# Reading a Greasy Helix Beside an Arginine Loop

The target is a metallophosphoesterase family protein from Deinococcus, and the binder is a nanobody. Every structure and every outcome below is computed, not measured.

Target sequence: MRVAVISDVHGNAFALEAVLRDIRAAAPDLTVNLGDQVEGSADPARALSMQAELARGGALEVRGNNEEKLWPGGRRSPLSLSYGAWLTANTDPALLARVAALPLTARAGELLAFHGTPDRAWDSLL

Starting binder sequence: QVQLVETGGGLVQPGGSLRLSCTASGFTSNDYVMTWYRQAPGKQRELVAVIVTSTGVTNYTDSVRGRFTISRDNTKNMVYLQMNSLKPEDTAVYYCNVLFYDSWGQGTQVTVSS

Predicted starting complex, target first:
Amino acid sequence: MRVAVISDVHGNAFALEAVLRDIRAAAPDLTVNLGDQVEGSADPARALSMQAELARGGALEVRGNNEEKLWPGGRRSPLSLSYGAWLTANTDPALLARVAALPLTARAGELLAFHGTPDRAWDSLL
Amino acid sequence: QVQLVETGGGLVQPGGSLRLSCTASGFTSNDYVMTWYRQAPGKQRELVAVIVTSTGVTNYTDSVRGRFTISRDNTKNMVYLQMNSLKPEDTAVYYCNVLFYDSWGQGTQVTVSS
Repeated sequence: MRVAVISDVHGNAFALEAVLRDIRAAAPDLTVNLGDQVEGSADPARALSMQAELARGGALEVRGNNEEKLWPGGRRSPLSLSYGAWLTANTDPALLARVAALPLTARAGELLAFHGTPDRAWDSLL
Repeated sequence: QVQLVETGGGLVQPGGSLRLSCTASGFTSNDYVMTWYRQAPGKQRELVAVIVTSTGVTNYTDSVRGRFTISRDNTKNMVYLQMNSLKPEDTAVYYCNVLFYDSWGQGTQVTVSS
């Protein structure tokens, strides 16, 4: 079983397009997205849409710490609040609702996917 | 100003049901994401369910999918969380909110205990 793993797209649709081209050429049995899909300025709406399409094709997804920033109280600074307001105004709310509800972990057979640790998306795995 | 009031919590036995209500007032836009959030003692906060106010599109965390249903009444600015097949691990204070909003209501305690 060959697994492609992507992570930390951070709204960069341009990098994601190149990565998806490589994944398509490698033809893996499963793709796993480890989260942090959002929280960049390059093209977050398009990046979220592309990752939603990947999930519709069967990719597993987990949330990262940046998806938790979408949650109530997830943003604490004026700069972070300003980014959240901008993101909300410029992104389809259905795409935001989708990534806001991503699971902390996902499983395929013996494979366990997570961001940070299985208990916390903010944890360092060391 | 913006106010969020949660009601409907209580004590219930495992397998039971509760319906939480959220009154949201003071918001000027109809196109936002309403959320239910929970926090158990000693645990991190956890998003439970979301609904897009304009379209009715919903999503859920995996731990509640199939057991909980979020809904809303546009005419009353009410959001509901129907919780069925309750388990002890659902014990928490439940809060409603809007995605990115930075203020809280008091929450409503849900206790699932035999």

Residues are numbered sequentially along each chain, not by an antibody scheme.

The site poses a mixed chemical problem. On the target, helices offer a greasy surface built from Leu70, Leu87 and Leu96, with small residues such as Gly84, Ala97 and Ala100 among them. Beside it runs a loop, Trp71 to Arg76, with exposed backbone and two positive charges. A binder must satisfy both surfaces at once. In each question, the parent is the best design so far.

## 1. Tyr101 to Asn

Does the Tyr101 to Asn variant lose predicted affinity for the target?

No, predicted affinity is about the same, and the parent stays as it was. Tyr101 sits in CDR3, where its backbone hydrogen-bonds with the backbone of the target's Gly73. Asn101 only comes near the target's Pro72 and Gly73. The lost hydrogen bond would suggest a penalty, so the contacts don't explain the even result.

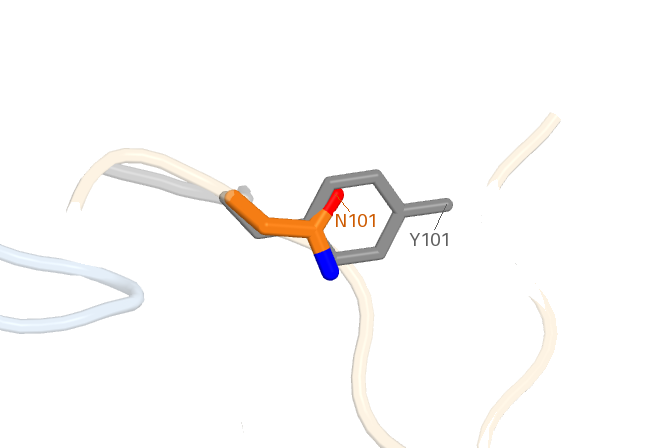
Close-up of Tyr101 to Asn, with the old side chain in gray and the new one in orange; no target residue (blue) is close enough to be drawn. Only one of the repeated predictions is pictured each time, with dashes for its possible hydrogen bonds; the text follows the consensus of the predictions, so the two can differ.

## 2. Asn97 to Asp

If Asn97 to Asp were the only difference from the parent, would predicted binding remain the same?

No, it would increase, and this variant becomes the new parent. Residue 97, in CDR3, packs against the target's Pro72 before and after. Elsewhere, Phe100 loses a backbone hydrogen bond with Leu70, and Trp104 loses its packing on Pro72. The contacts therefore don't account for the gain. The new negative charge may suit a loop that carries Arg75 and Arg76.

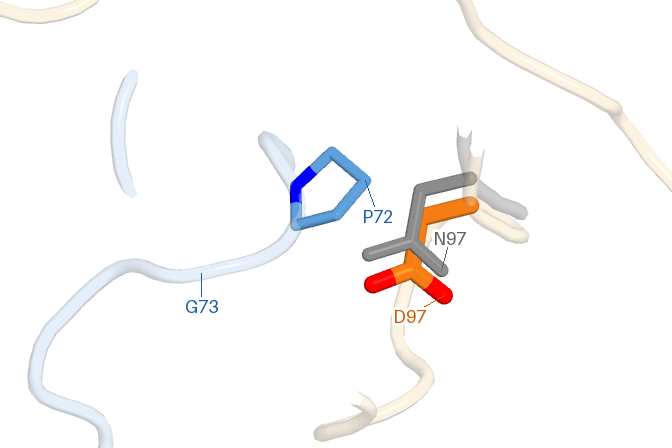
Close-up of Asn97 to Asp, with the target's Pro72 and Gly73.

## 3. Leu99 to His

Does the Leu99 to His variant retain less predicted affinity than the parent?

Yes, it retains far less, and the parent is kept. Leu99, in CDR3, nestles against the target's Leu70, Leu96 and Ala100. With His99 the model finds no placement it can trust, so no replacement contacts can be read. A likely reason is that the more polar His is a poor match for this nonpolar patch.

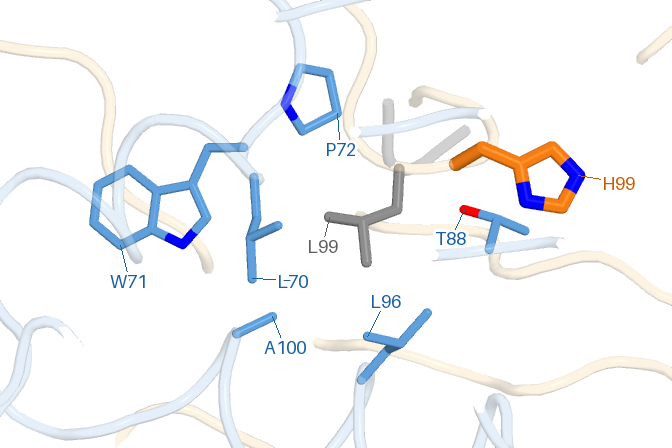
Close-up of Leu99 to His, the variant laid onto the parent's pose, with the target's Leu70, Trp71, Pro72, Thr88, Leu96 and Ala100.

## 4. Val57 to Trp

Would you keep the Val57 to Trp variant or drop it?

Drop it; predicted binding suffers badly, and the parent is unchanged. Val57 lies in CDR2 at the edge of the interface, just within reach of the target's Ala94. The Trp57 complex has no reliable predicted arrangement. Trp is much bulkier than Val and may crowd this edge, though so slight an original contact leaves that uncertain.

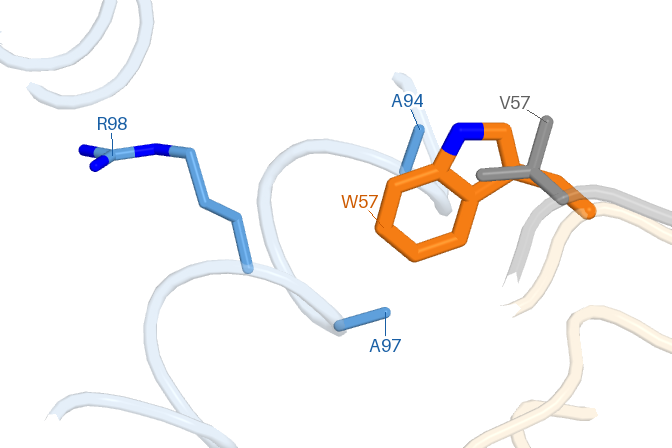
Close-up of Val57 to Trp, with the target's Ala94, Ala97 and Arg98.

## 5. Phe100 to Met

Does the Phe100 to Met variant lose predicted affinity for the target?

No, it gains affinity, and it becomes the new parent. In CDR3, Phe100 packs on the target's Leu70, Gly84 and Leu87, while its backbone hydrogen-bonds to Arg76. Met100 keeps all of this and adds a backbone hydrogen bond with Leu70. Nearby, Tyr37 now packs on Gly73, and the Arg45 side chain hydrogen-bonds to the backbone of Trp71. Met is nonpolar but flexible, which may help it fit among these residues.

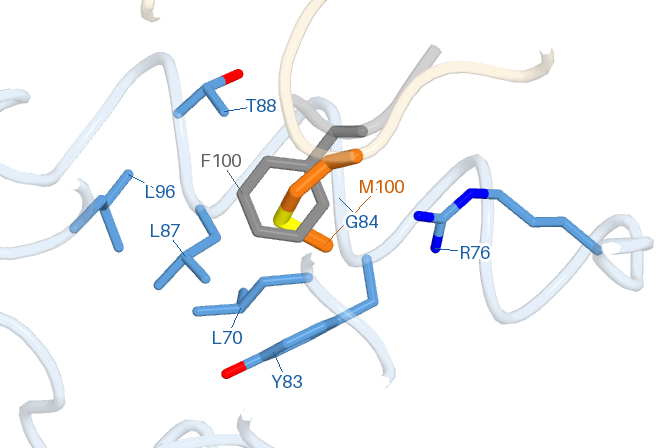
Close-up of Phe100 to Met, with the target's Leu70, Arg76, Tyr83, Gly84, Leu87, Thr88 and Leu96.

## 6. Asp31 to His

If Asp31 to His were the only difference from the parent, would predicted binding remain the same?

No, it would decrease, and the parent stays. Asp31, in CDR1, lies only loosely beside the target's Pro93, and His31 has no lasting contact. The changes elsewhere are mixed: Met100 reaches Leu96 and Tyr101 gains a backbone hydrogen bond with Gly73, but Tyr37 leaves Gly73 and Arg45 loses its hydrogen bond to Trp71. Those losses may matter more, but the contacts don't settle it.

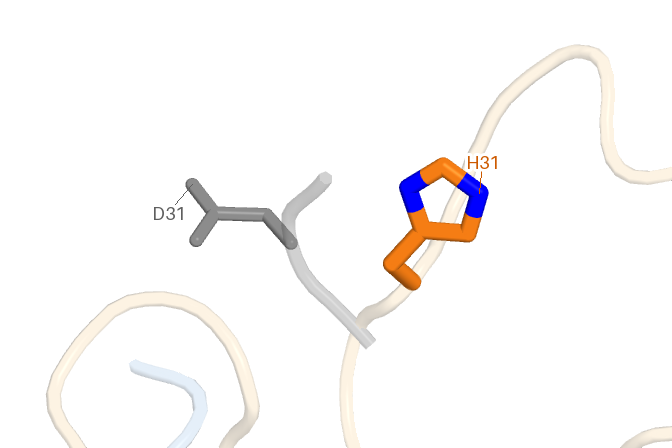
Close-up of Asp31 to His, the parent binder laid onto the variant's pose, with no target residue close enough to be drawn.

## 7. Val50 to Gln

Does the Val50 to Gln variant retain less predicted affinity than the parent?

Yes, far less, so the parent carries on. Val50, in CDR2, packs on the target's Ala97. Once Gln50 takes its place, the predicted docking becomes unreliable. Gln is both longer and more polar than Val, and either property could disturb a close contact with a small, nonpolar alanine.

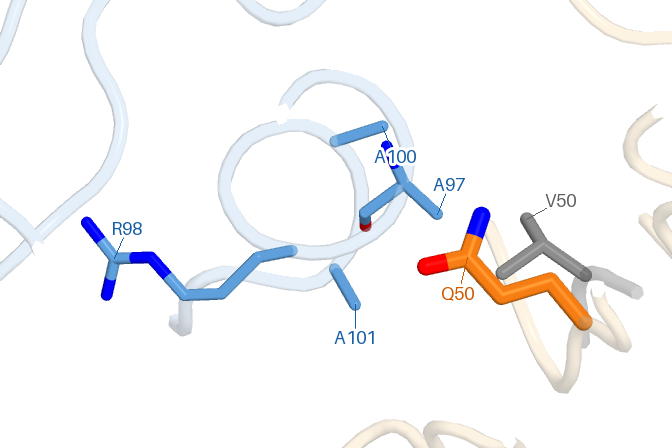
Close-up of Val50 to Gln, with the target's Ala97, Arg98, Ala100 and Ala101.

## 8. Met100 to Lys

Would you keep the Met100 to Lys variant or drop it?

Drop it; predicted binding falls sharply, and the parent keeps Met100. That residue packs on the target's Leu70, Gly84 and Leu87, and its backbone hydrogen-bonds with Leu70 and to Arg76. No dependable pose emerges for Lys100. The probable problem is a positive charge set among nonpolar side chains, with the target's own Arg76 close by.

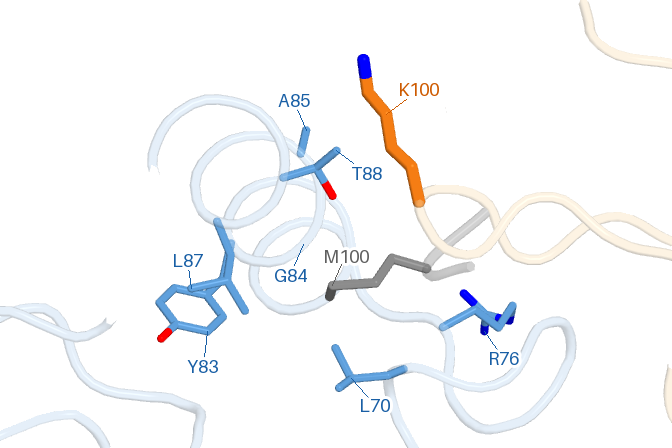
Close-up of Met100 to Lys, with the target's Leu70, Arg76, Tyr83, Gly84, Ala85, Leu87 and Thr88.

## 9. Val50 to Phe

Does the Val50 to Phe variant lose predicted affinity for the target?

Yes, a great deal of it is lost, and the parent is retained. Val50 again starts out packed on the target's Ala97. Phe50 is nonpolar too, yet the model can't position the complex with confidence. Size is the likelier obstacle here: a large aromatic ring may not fit where the smaller Val does.

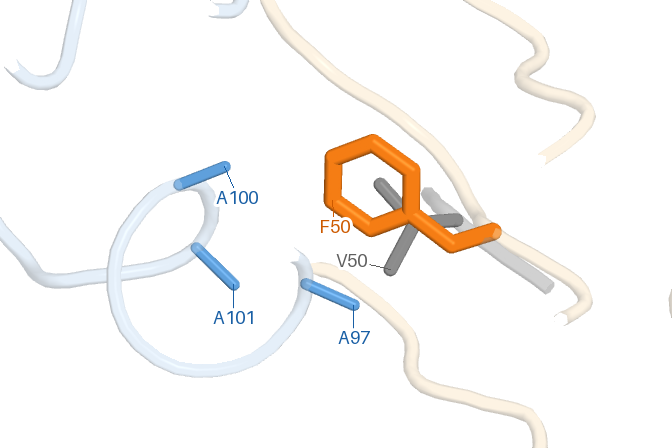
Close-up of Val50 to Phe, with the target's Ala97, Ala100 and Ala101.

## 10. Asp97 to Ser

If Asp97 to Ser were the only difference from the parent, would predicted binding remain the same?

No, it would decrease, and the parent keeps Asp97. Ser97 still packs on the target's Pro72. Leu99 gains contact with Trp71, but Thr35 loses Pro72, Tyr37 loses Gly73, and Arg45 loses its hydrogen bond to the backbone of Trp71. Removing the negative charge may weaken the match to the arginine-bearing loop, although Asp97 makes no direct contact with an arginine.

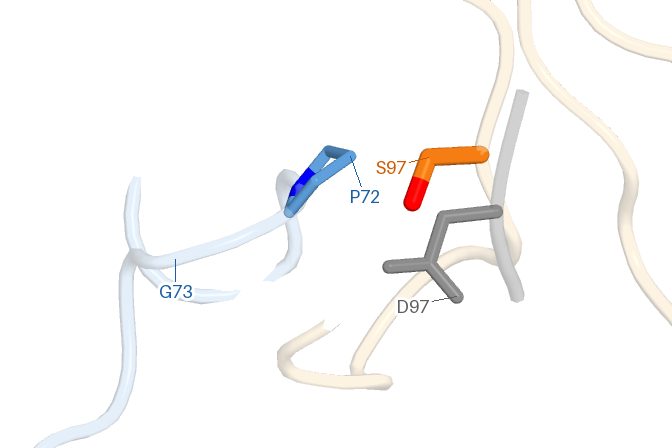
Close-up of Asp97 to Ser, with the target's Pro72 and Gly73.

## 11. Val52 to Asp

Does the Val52 to Asp variant retain less predicted affinity than the parent?

Yes, much less, and the parent is unchanged. Val52, in CDR2, packs on the target's Pro93. The model gives no trustworthy position for the Asp52 complex. Asp probably fits poorly because it brings a charge to a place where Val makes a nonpolar contact.

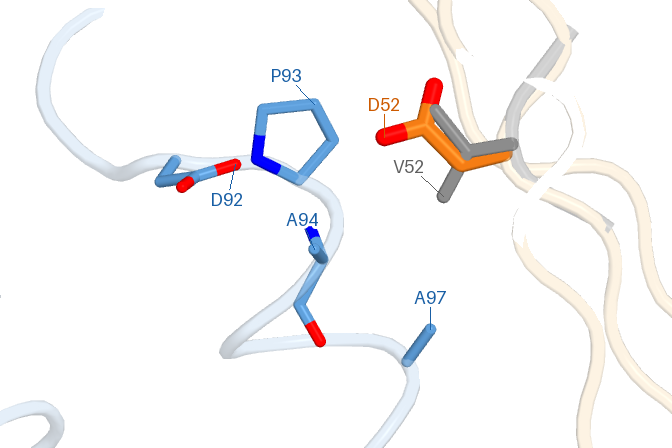
Close-up of Val52 to Asp, the variant laid onto the parent's pose, with the target's Asp92, Pro93, Ala94 and Ala97.

## 12. Leu99 to Lys

Would you keep the Leu99 to Lys variant or drop it?

Drop it; predicted binding suffers heavily, and Leu99 remains in the parent. Its contacts are the target's Leu70, Leu96 and Ala100, all nonpolar. With Lys99, the predicted complex loses its confident arrangement. A charged side chain would be expected to sit badly against that surface.

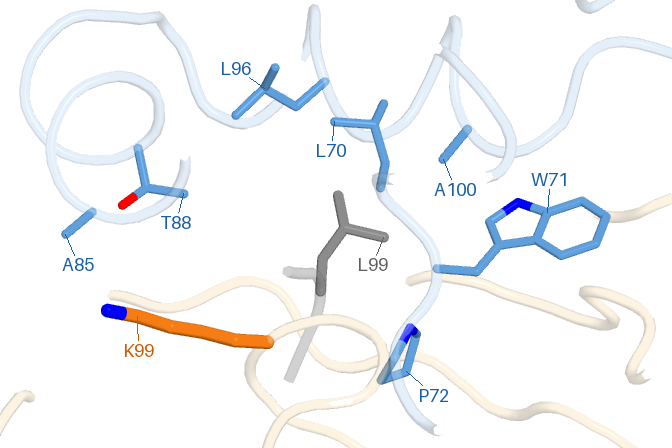
Close-up of Leu99 to Lys, the variant laid onto the parent's pose, with the target's Leu70, Trp71, Pro72, Ala85, Thr88, Leu96 and Ala100.

## 13. Tyr101 to Asn

Does the Tyr101 to Asn variant, now built on a parent with Asp97 and Met100, lose predicted affinity for the target?

No, it gains affinity, and it becomes the new parent. Here Tyr101 only skims the target's Pro72, Gly73 and Arg76. Asn101 forms a backbone hydrogen bond with Gly73 and another, from its own backbone, to Arg76; Arg45 also packs on Pro72. The smaller Asn may let the loop come closer. The same replacement was neutral in the starting design, so its value seems to depend on its surroundings.

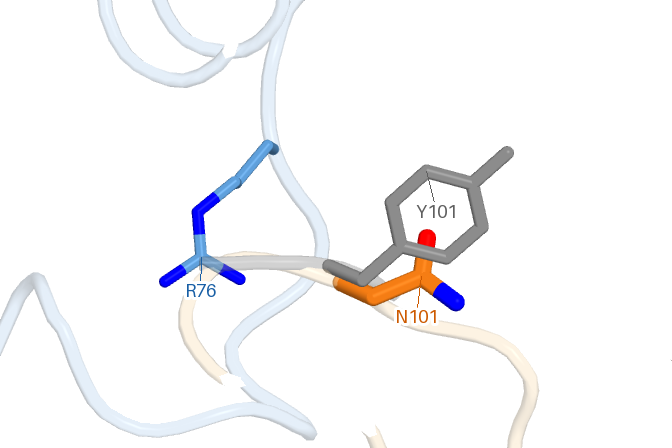
Close-up of Tyr101 to Asn in the later parent, with the target's Arg76.

## 14. Leu99 to Asp

If Leu99 to Asp were the only difference from the parent, would predicted binding remain the same?

No, it would decrease greatly, and the parent keeps Leu99. The leucine's packing on the target's Leu70, Leu96 and Ala100 has no readable successor, because the Asp99 complex can't be placed confidently. As with His and Lys at this position, a polar or charged side chain appears unsuited to the nonpolar patch.

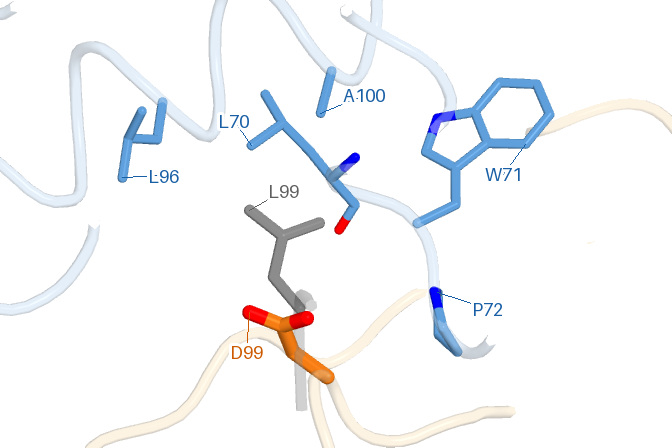
Close-up of Leu99 to Asp, with the target's Leu70, Trp71, Pro72, Leu96 and Ala100.

## 15. Val33 to Ser

Does the Val33 to Ser variant retain less predicted affinity than the parent?

No, it retains about the same, and the parent stays in place. Val33, in CDR1, packs on the target's Pro93 and Ala97. Ser33 gives up that packing, but its side chain hydrogen-bonds to the backbone of Pro93, while Val52 gains contact with Ala94. The new polar contact may roughly offset the lost nonpolar one.

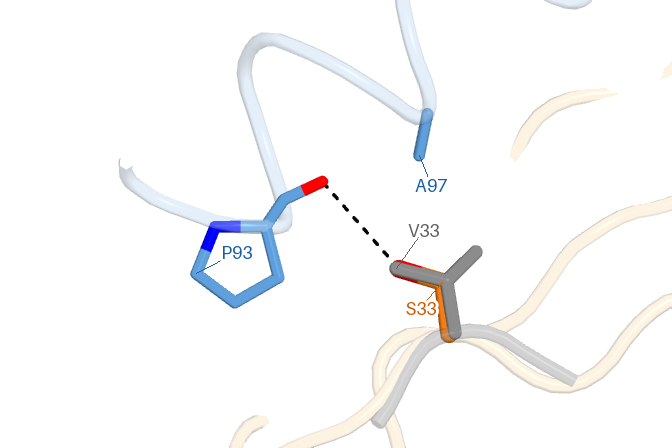
Close-up of Val33 to Ser, with the target's Pro93 and Ala97.

## 16. Val52 to Ile

Would you keep the Val52 to Ile variant or drop it?

Drop it; predicted binding suffers severely, and the parent stands. Ile52 packs on the target's Pro93, as Val52 does, and also on Ala94 and Ala97. Meanwhile Val33 loses Ala97. The added contacts don't explain so large a drop; perhaps even a slightly bigger side chain upsets the fit here.

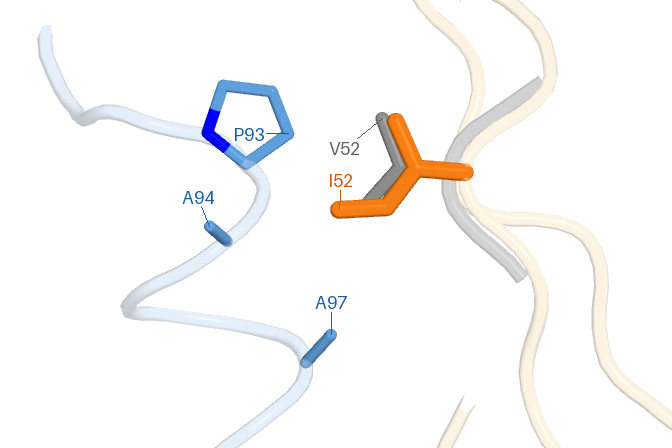
Close-up of Val52 to Ile, with the target's Pro93, Ala94 and Ala97.

## The best design

The best design carries Asp97, Met100 and Asn101, and is predicted to bind far better than the start. Confidence in its modelled interface is moderate.

Final binder sequence: QVQLVETGGGLVQPGGSLRLSCTASGFTSNDYVMTWYRQAPGKQRELVAVIVTSTGVTNYTDSVRGRFTISRDNTKNMVYLQMNSLKPEDTAVYYCDVLMNDSWGQGTQVTVSS

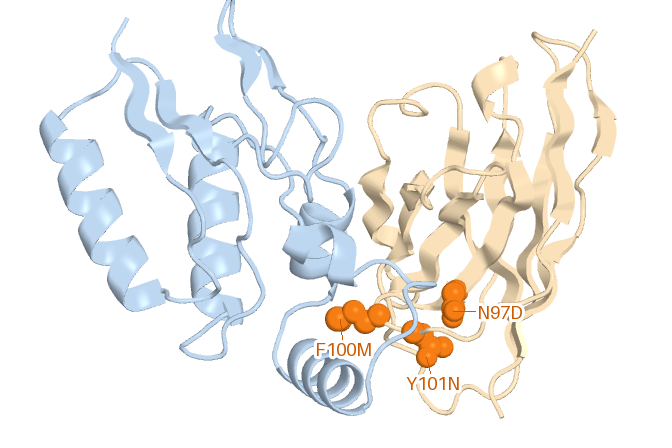
The whole final complex, with the target in pale blue, the binder in pale orange, and the side chains that differ from the start as orange spheres.

## What this target wants from a binder

The predictions favor a nonpolar CDR3 core. Keep Leu at 99 against the target's Leu70, Leu96 and Ala100; His, Lys and Asp are all predicted to be far worse there. At 100, Met is favored over Phe, and Lys is to be avoided.

Toward the arginine loop, Asp at 97 outranks both Asn and Ser, which suggests that negative charge helps. Asn at 101 is favored only once Asp97 and Met100 are present, and which of them matters is not isolated. In the final model, the binder's Asp102 forms a salt bridge with Arg76 and hydrogen-bonds to the loop's backbone. That makes it worth preserving, though no replacement tests it.

In CDR2, keep Val at 50 and 52. Gln and Phe are strongly disfavored at the first, Asp and Ile at the second, so polarity and added size both look risky. Avoid Trp at 57. In CDR1, position 33 tolerates Val or Ser, while Asp31 is favored over His for reasons the contacts leave unclear.